# Design review: a nanobody against a Bacillales LpdD-like protein

The starting design was a 125-residue nanobody (VHH) modelled against an LpdD-like chaperone-like domain-containing protein from Bacillales. The target sequence may represent a single domain of that protein.

Target sequence: MIHLEKESGRIRLVLDAYFMGEDIVLLISGGDQPHLGTITAGARLEPIQTVQLQNHKEFYITEEIAVRLRKEFAGNFAICCGTHLDHATKDEIRVLTDMAIQMGKELIEELKQVRL

Starting nanobody: QVQLQESGGGLVQAGGSLRLSCTTSGFTDDDIYLSWFRQAPGEEREFVGAIFWGMQFEYYADSVKGRFTISRDNAKNTFYLQMNSLKTEDTAVYYCAAKDTGYGGFEDPQYYAYWGQGTQVTVSS

Predicted structure:
């Protein structure tokens, strides 16, 4: 398991990565009342697939990470994201989105160092 | 009623440039991907690139990355495909297309509900 945390102001995000054999599942969560909003799945160098649950818009987090991960990781993957900030400002939503994407990039760099 | 219309196709020599336009109308929100696909004779439609209308998300197929750029003009409800350093392999009918976000893959034509009629691009050697 790989565990990453980031904070900025009241925004706290966690990324947990679980190996399923040679494949990986990412859980990105945080904010006041996290819940599952979006799932993006894929495989190396193949088109990704996204499921948005209700009207959640984490797809630009999960899809941005997925298009990078599919180029660097040999296994199949699923990226689950659910974040929520009560009364979030536009700036807070932008910061949260950028932090989540950066955590995904950091995960990818850690995976390169662990030959799997 | 959502409508998409391509224009700007034509004949161009290899190494040249061409800009395609896609005029859009009838969209009720901005949670959409706007994309270009292309289809050469006897082949399946191939993803070229996409933008998300509401944010600065841009995605390109590896075969065109660095040569093609998608841009938009919200005042004219138009998005463009700027094609530089054209190769004979770029010869195809080019389609603009739109899909709602949140379901399916943006590279997969089956999830696109709205399509233009296509414009021919021919790159001669």
């Amino acid at each position: 398991m790989i565990h990453l945390e980031k904070e900025s102001g009241r925004i706290r995000l966690v990324l947990d990565a679980y190996f399923m054999g040679e494949d990986i599942v990412l859980l990105i969560s945080g904010g006041d009342q996290p819940h599952l909003g979006t799932i993006t799945a894929g495989a190396r160098l193949e088109p990704i697939q996204t499921v948005q649950l209700q009207n959640h818009k984490e797809f630009y987090i999960t899809e941005e990470i997925a298009v990078r991960l599919r180029k660097e990781f040999a296994g199949n993957f699923a990226i689950c994201c659910g974040t929520h900030l009560d009364h979030a400002t536009k700036d807070e939503i932008r910061v949260l989105t950028d932090m989540a994407i950066q955590m995904g990039k950091e995960l990818i760099e850690e995976l390169k160092q662990v030959r799997l | 009623q959502v409508q998409l219309q391509e224009s700007g196709g034509g004949l161009v020599q290899a190494g040249g440039s061409l800009r395609l336009s896609c005029t859009t109308s009838g969209f009720t929100d901005d949670d959409i991907y706007l994309s270009w696909f292309r289809q050469a004779p006897g082949e399946e439609r191939e993803f070229v690139g996409a933008i998300f209308w509401g944010m600065q998300f841009e995605y390109y197929a590896d075969s065109v990355k660095g040569r093609f750029t998608i841009s938009r003009d919200n005042a004219k409800n138009t998005f463009y495909l700027q094609m530089n350093s054209l190769k004979t392999e770029d010869t195809a009918v080019y389609y603009c297309a739109a899909k709602d976000t949140g379901y399916g893959g943006f590279e997969d034509p089956q999830y696109y509900a709205y399509w233009g009629q296509g414009t021919q691009v021919t790159v001669s050697s």

Numbering runs sequentially along each chain and follows no antibody scheme. All structures and binding effects described here were predicted by computation, and none was measured in a laboratory.

The nanobody sat with all three CDRs against a helical stretch of the target. In CDR1, D31 formed a salt bridge with target K57, and Y33 hydrogen-bonded to target E63. In CDR2, F52 and M55 rested on target Y60, while Y59 hydrogen-bonded to target E64. In CDR3, T101 lay against target F59, and F106 against target V67.

## Candidate 1: T101P

The CDR3 replacement T101P was predicted to bind better than the start and became the current lead. Threonine and proline both touched target F59, and binder Q56 gained a contact with target R94. Proline restricts the backbone and has a nonpolar ring, so it may have steadied the loop against the aromatic side chain.

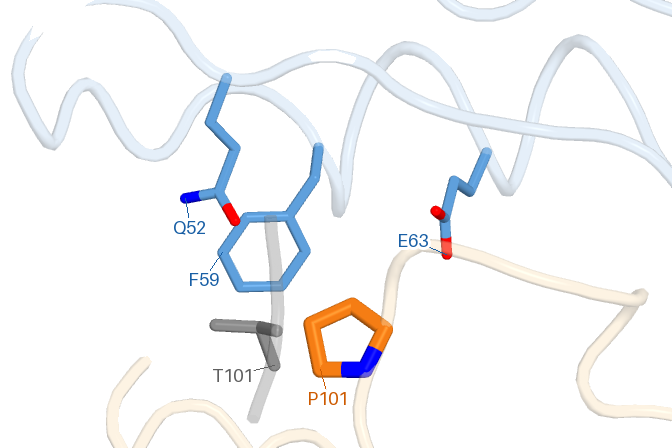
T101P, with the old side chain in gray, the new one in orange, and target Q52, F59 and E63 in blue. Throughout, dashed lines are the polar contacts of just the one model drawn; only those that persist from model to model count as bonds in the text.

## Candidate 2: M55I

M55I, in CDR2, was far inferior to the current lead by the score and was set aside. Methionine had rested on target Y60, but the isoleucine variant could not be placed reliably. The replacement traded a flexible side chain for a branched one, though no new contacts were available to explain the loss.

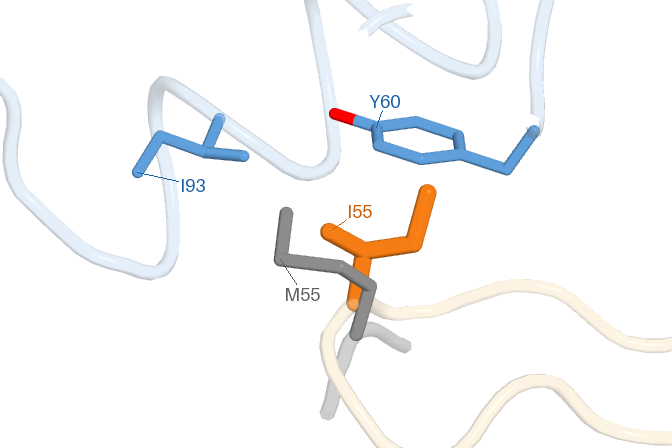
M55I laid onto the earlier design's pose, beside target Y60 and I93.

## Candidate 3: G104L

With G104L in CDR3, the nanobody was predicted to bind far worse, so glycine stayed. Its backbone had hydrogen-bonded to that of target I48, whereas leucine gave no dependable pose. Such close main-chain pairing may have left no room for a bulky side chain, or required a conformation suited to glycine.

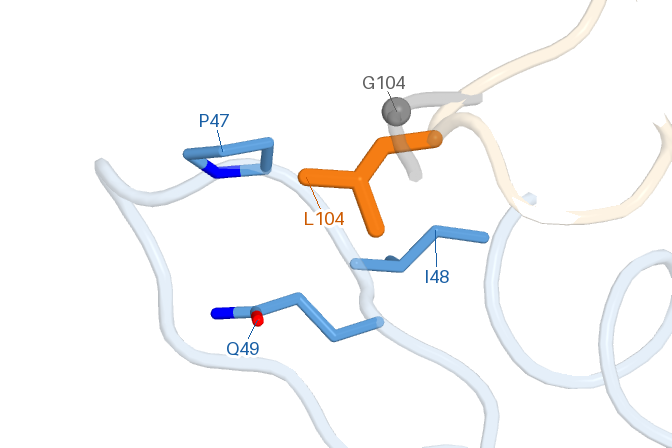
G104L laid onto the earlier design's pose, beside target P47, I48 and Q49.

## Candidate 4: F57Y

F57Y, in CDR2, was superior by the score and joined T101P in the current lead. Phenylalanine had touched target E64. Tyrosine instead lay along target R94, T97, D98 and I101 and hydrogen-bonded to D98, suggesting that the added hydroxyl anchored the ring on this second helical stretch.

Nearby, binder Q56 exchanged its packing against target R94 for a backbone hydrogen bond, and binder E58 formed a salt bridge with the same arginine. Binder Y59 left target R68 and gained a hydrogen bond to the backbone of target Y60.

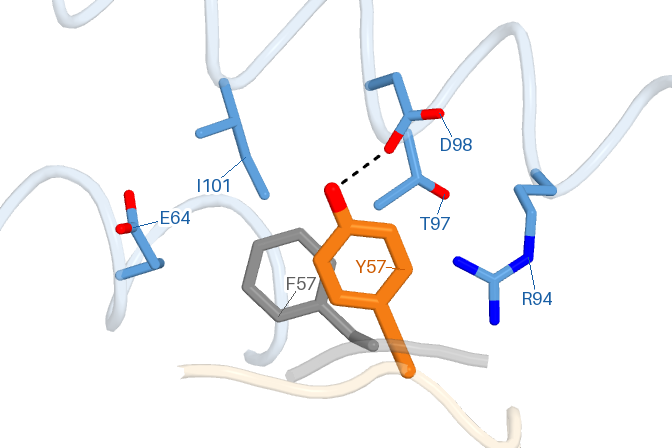
F57Y with target E64, R94, T97, D98 and I101.

## Candidate 5: Y111N

Predicted binding worsened with Y111N in CDR3, and the replacement was dropped. Tyrosine had leaned on P47 in a target loop, while asparagine made no lasting contact. Aromatic rings stack well against proline, and the small polar amide probably could not supply that surface.

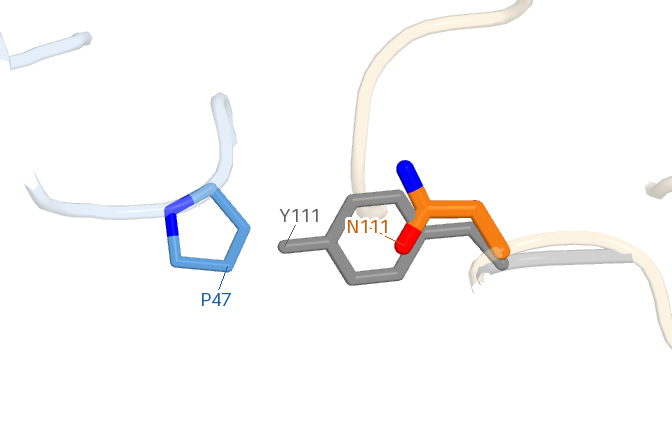
Y111N with target P47.

## Candidate 6: Y103S

By the score, the CDR3 replacement Y103S was far inferior, leaving the current lead unchanged. Tyrosine had covered target P47 and Q49, whereas serine hydrogen-bonded to the backbone of target Q52 in a shifted pose. Among other changes, binder M55 moved from target I93 to T97, and binder Q56 lost its bond to target R94. The new contacts apparently did not compensate for the missing ring.

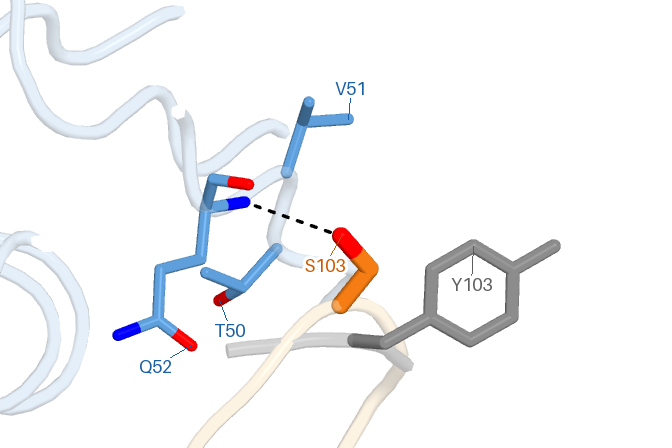
Y103S with target T50, V51 and Q52, the old binder laid onto the new pose.

## Candidate 7: F106G

F106G, also in CDR3, was predicted to bind far worse and was not kept. Phenylalanine had lain across target E64 and V67, and no reliable placement emerged without it. Glycine likely both removed hydrophobic cover from the helix and loosened the loop.

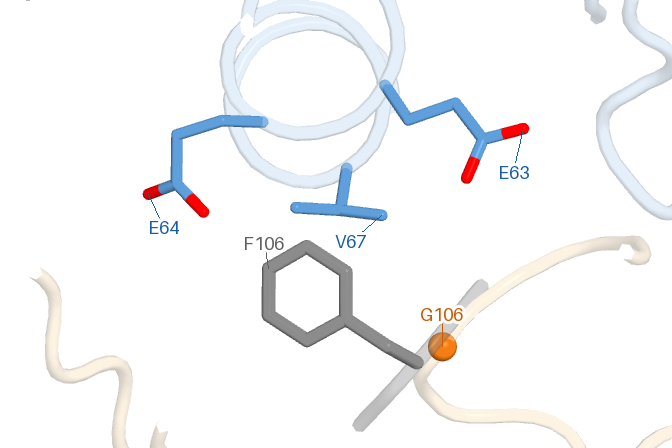
F106G with target E63, E64 and V67.

## Candidate 8: G102L

The candidate carrying G102L in CDR3 was far inferior by the score and was discarded. The glycine backbone had hydrogen-bonded to the backbone of target T50 and to target E63. Leucine paired with the backbone of target Q52 instead, and the pose moved. Binder Y33 and Y57 picked up contacts, while binder D31, M55 and Q56 lost some. The added bulk plausibly forced the loop out of register with the target strand.

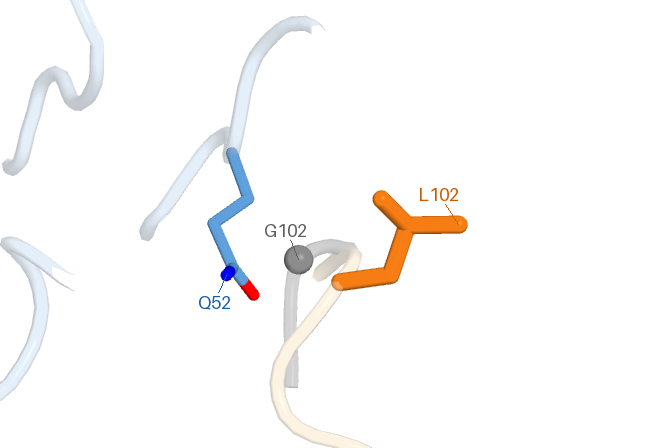
G102L with target Q52, the old binder laid onto the new pose.

## Candidate 9: Y103F

Y103F was predicted to bind about as well as the current lead, which kept its tyrosine. Phenylalanine covered target P47 and Q49 just as tyrosine had. Set beside the serine result, this suggested that the ring mattered at this CDR3 position and the hydroxyl added little.

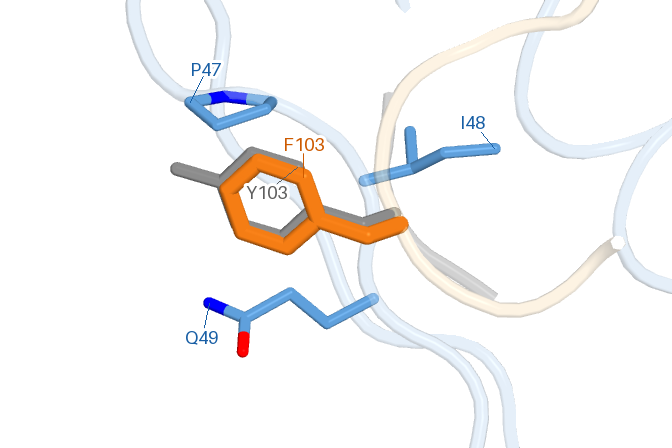
Y103F with target P47, I48 and Q49.

## Candidate 10: Y103G

Removing the same side chain with Y103G made predicted binding far worse, and tyrosine again stayed. Packing against target P47 and Q49 gave way to a main-chain hydrogen bond with target I48. Binder D30 gained a salt bridge to target K57, and binder K65 was no longer near the like charges of target R68 and K105, although binder Y59 lost its bond to target Y60. The loss of the ring seemed to outweigh the gains.

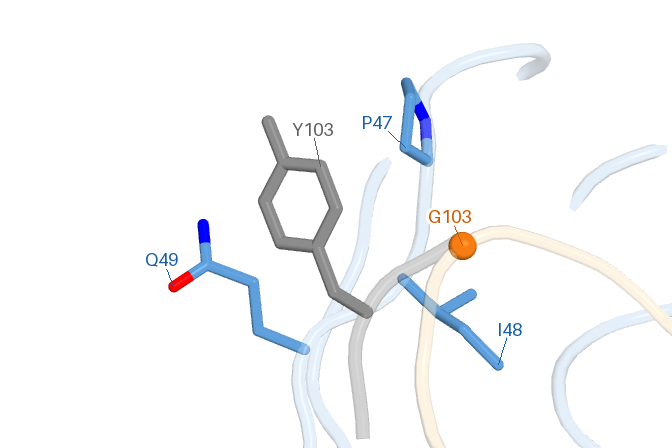
Y103G with target P47, I48 and Q49.

## Candidate 11: M55I

M55I, now made in a design carrying both T101P and F57Y, was superior by the score and entered the current lead. Isoleucine touched target Y60 and I93, as methionine did in this background, so the contacts alone did not explain the gain. Only F57Y distinguished this sequence from candidate 2, and it may have seated CDR2 in a way that suited the stiffer, branched side chain.

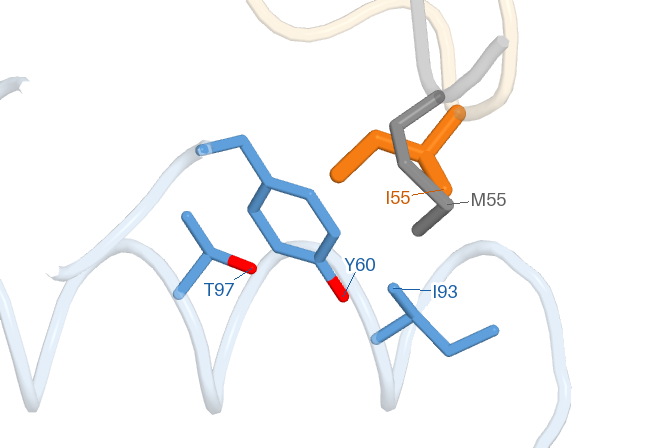
M55I with target Y60, I93 and T97.

## Candidate 12: F52I

The CDR2 replacement F52I was predicted to bind worse and was not adopted. Isoleucine preserved the contacts with target F59 and Y60, and binder Y33 gained packing against target F59 and E63. With the partners at position 52 unchanged, the cause was uncertain, but a flat ring may have fitted those aromatic residues more closely.

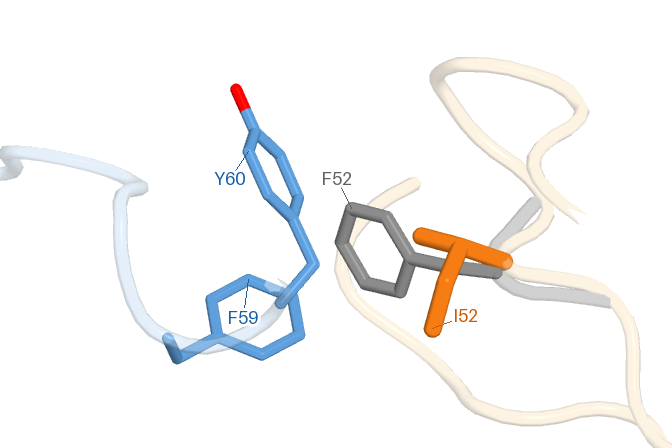
F52I with target F59 and Y60.

## Candidate 13: Y33S

In CDR1, Y33S was far inferior by the score and went no further. Tyrosine had hydrogen-bonded to target E63, and the serine variant had no trustworthy pose. Serine also carries a hydroxyl, but was probably too short to reach the carboxylate or fill the space left by the ring.

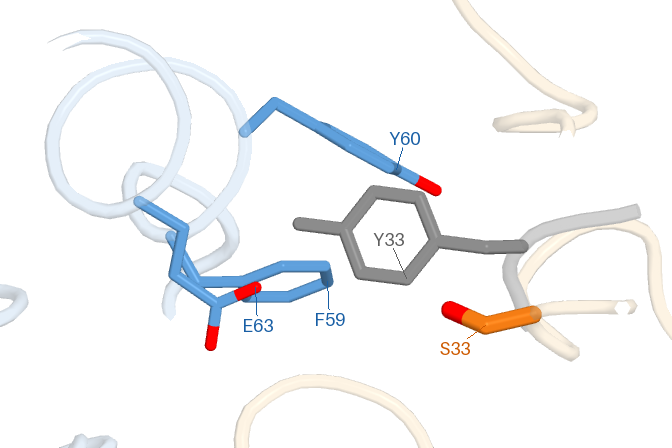
Y33S with target F59, Y60 and E63.

## Candidate 14: P101S

With P101S in CDR3, predicted binding was worse, so proline remained. Serine still touched target F59, as proline and threonine had. Proline's advantage over both hydroxyl-bearing residues was consistent with a benefit from rigidity or nonpolar surface, though the contacts could not establish either.

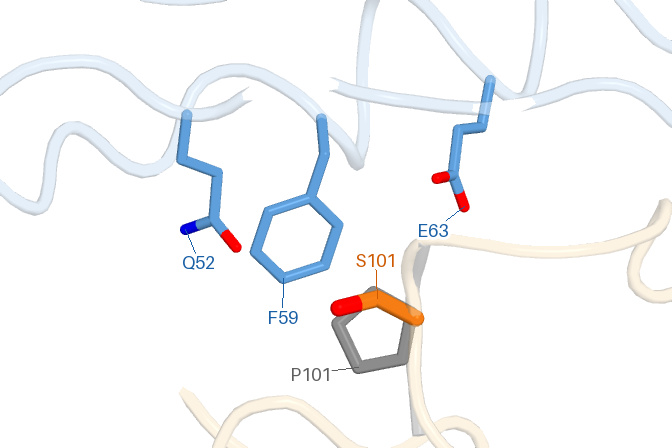
P101S with target Q52, F59 and E63.

## Candidate 15: Y57L

Y57L, in CDR2, was inferior by the score and was not retained. Leucine kept the contacts with target T97 and I101 and added target Y60, but lost target R94 and D98, including the hydrogen bond. Hydrophobic packing alone appeared to serve this partly charged patch less well than tyrosine did.

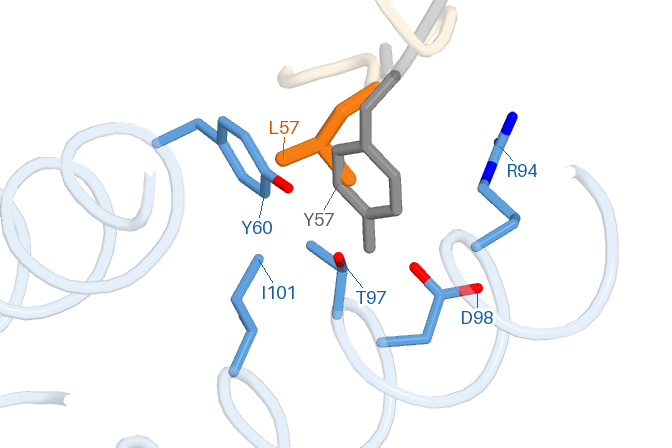
Y57L with target Y60, R94, T97, D98 and I101.

## The final design: M55I, F57Y and T101P

The best design overall was candidate 11, which combined M55I, F57Y and T101P. It was predicted to bind far better than the start, and its interface was modelled with confidence.

Final nanobody: QVQLQESGGGLVQAGGSLRLSCTTSGFTDDDIYLSWFRQAPGEEREFVGAIFWGIQYEYYADSVKGRFTISRDNAKNTFYLQMNSLKTEDTAVYYCAAKDPGYGGFEDPQYYAYWGQGTQVTVSS

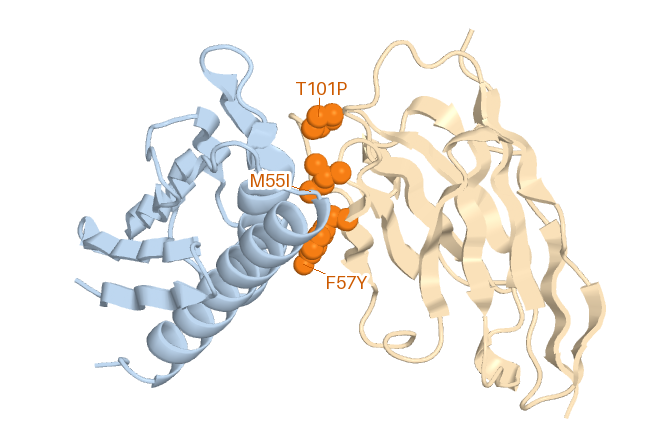
The whole final complex, with the target in pale blue, the binder in pale orange, and the side chains changed by M55I, F57Y and T101P as orange spheres.

## What this target wants from a binder

On the target helix spanning K57 to K71, the predictions favored aromatic and nonpolar packing flanked by polar bonds. Binder F52 and P101 lay against target F59, binder F106 covered target V67, and binder Y33 reached target E63. Salt bridges from binder D31 and E107 to target K57 and K71, respectively, were present but untested.

Toward target I93 through I101, they favored tyrosine at binder position 57, offering a ring for packing and a hydroxyl for target D98. Isoleucine at binder position 55 helped only with that tyrosine present, so the two are best kept together.

Along target P47 through T50, they favored glycines at binder positions 102 and 104 for backbone pairing, tyrosine or phenylalanine at 103, and tyrosine at 111. The changes to avoid, by these predictions, were adding bulk at those glycines, giving up the proline for a small polar residue, and replacing interface aromatics with small or aliphatic side chains.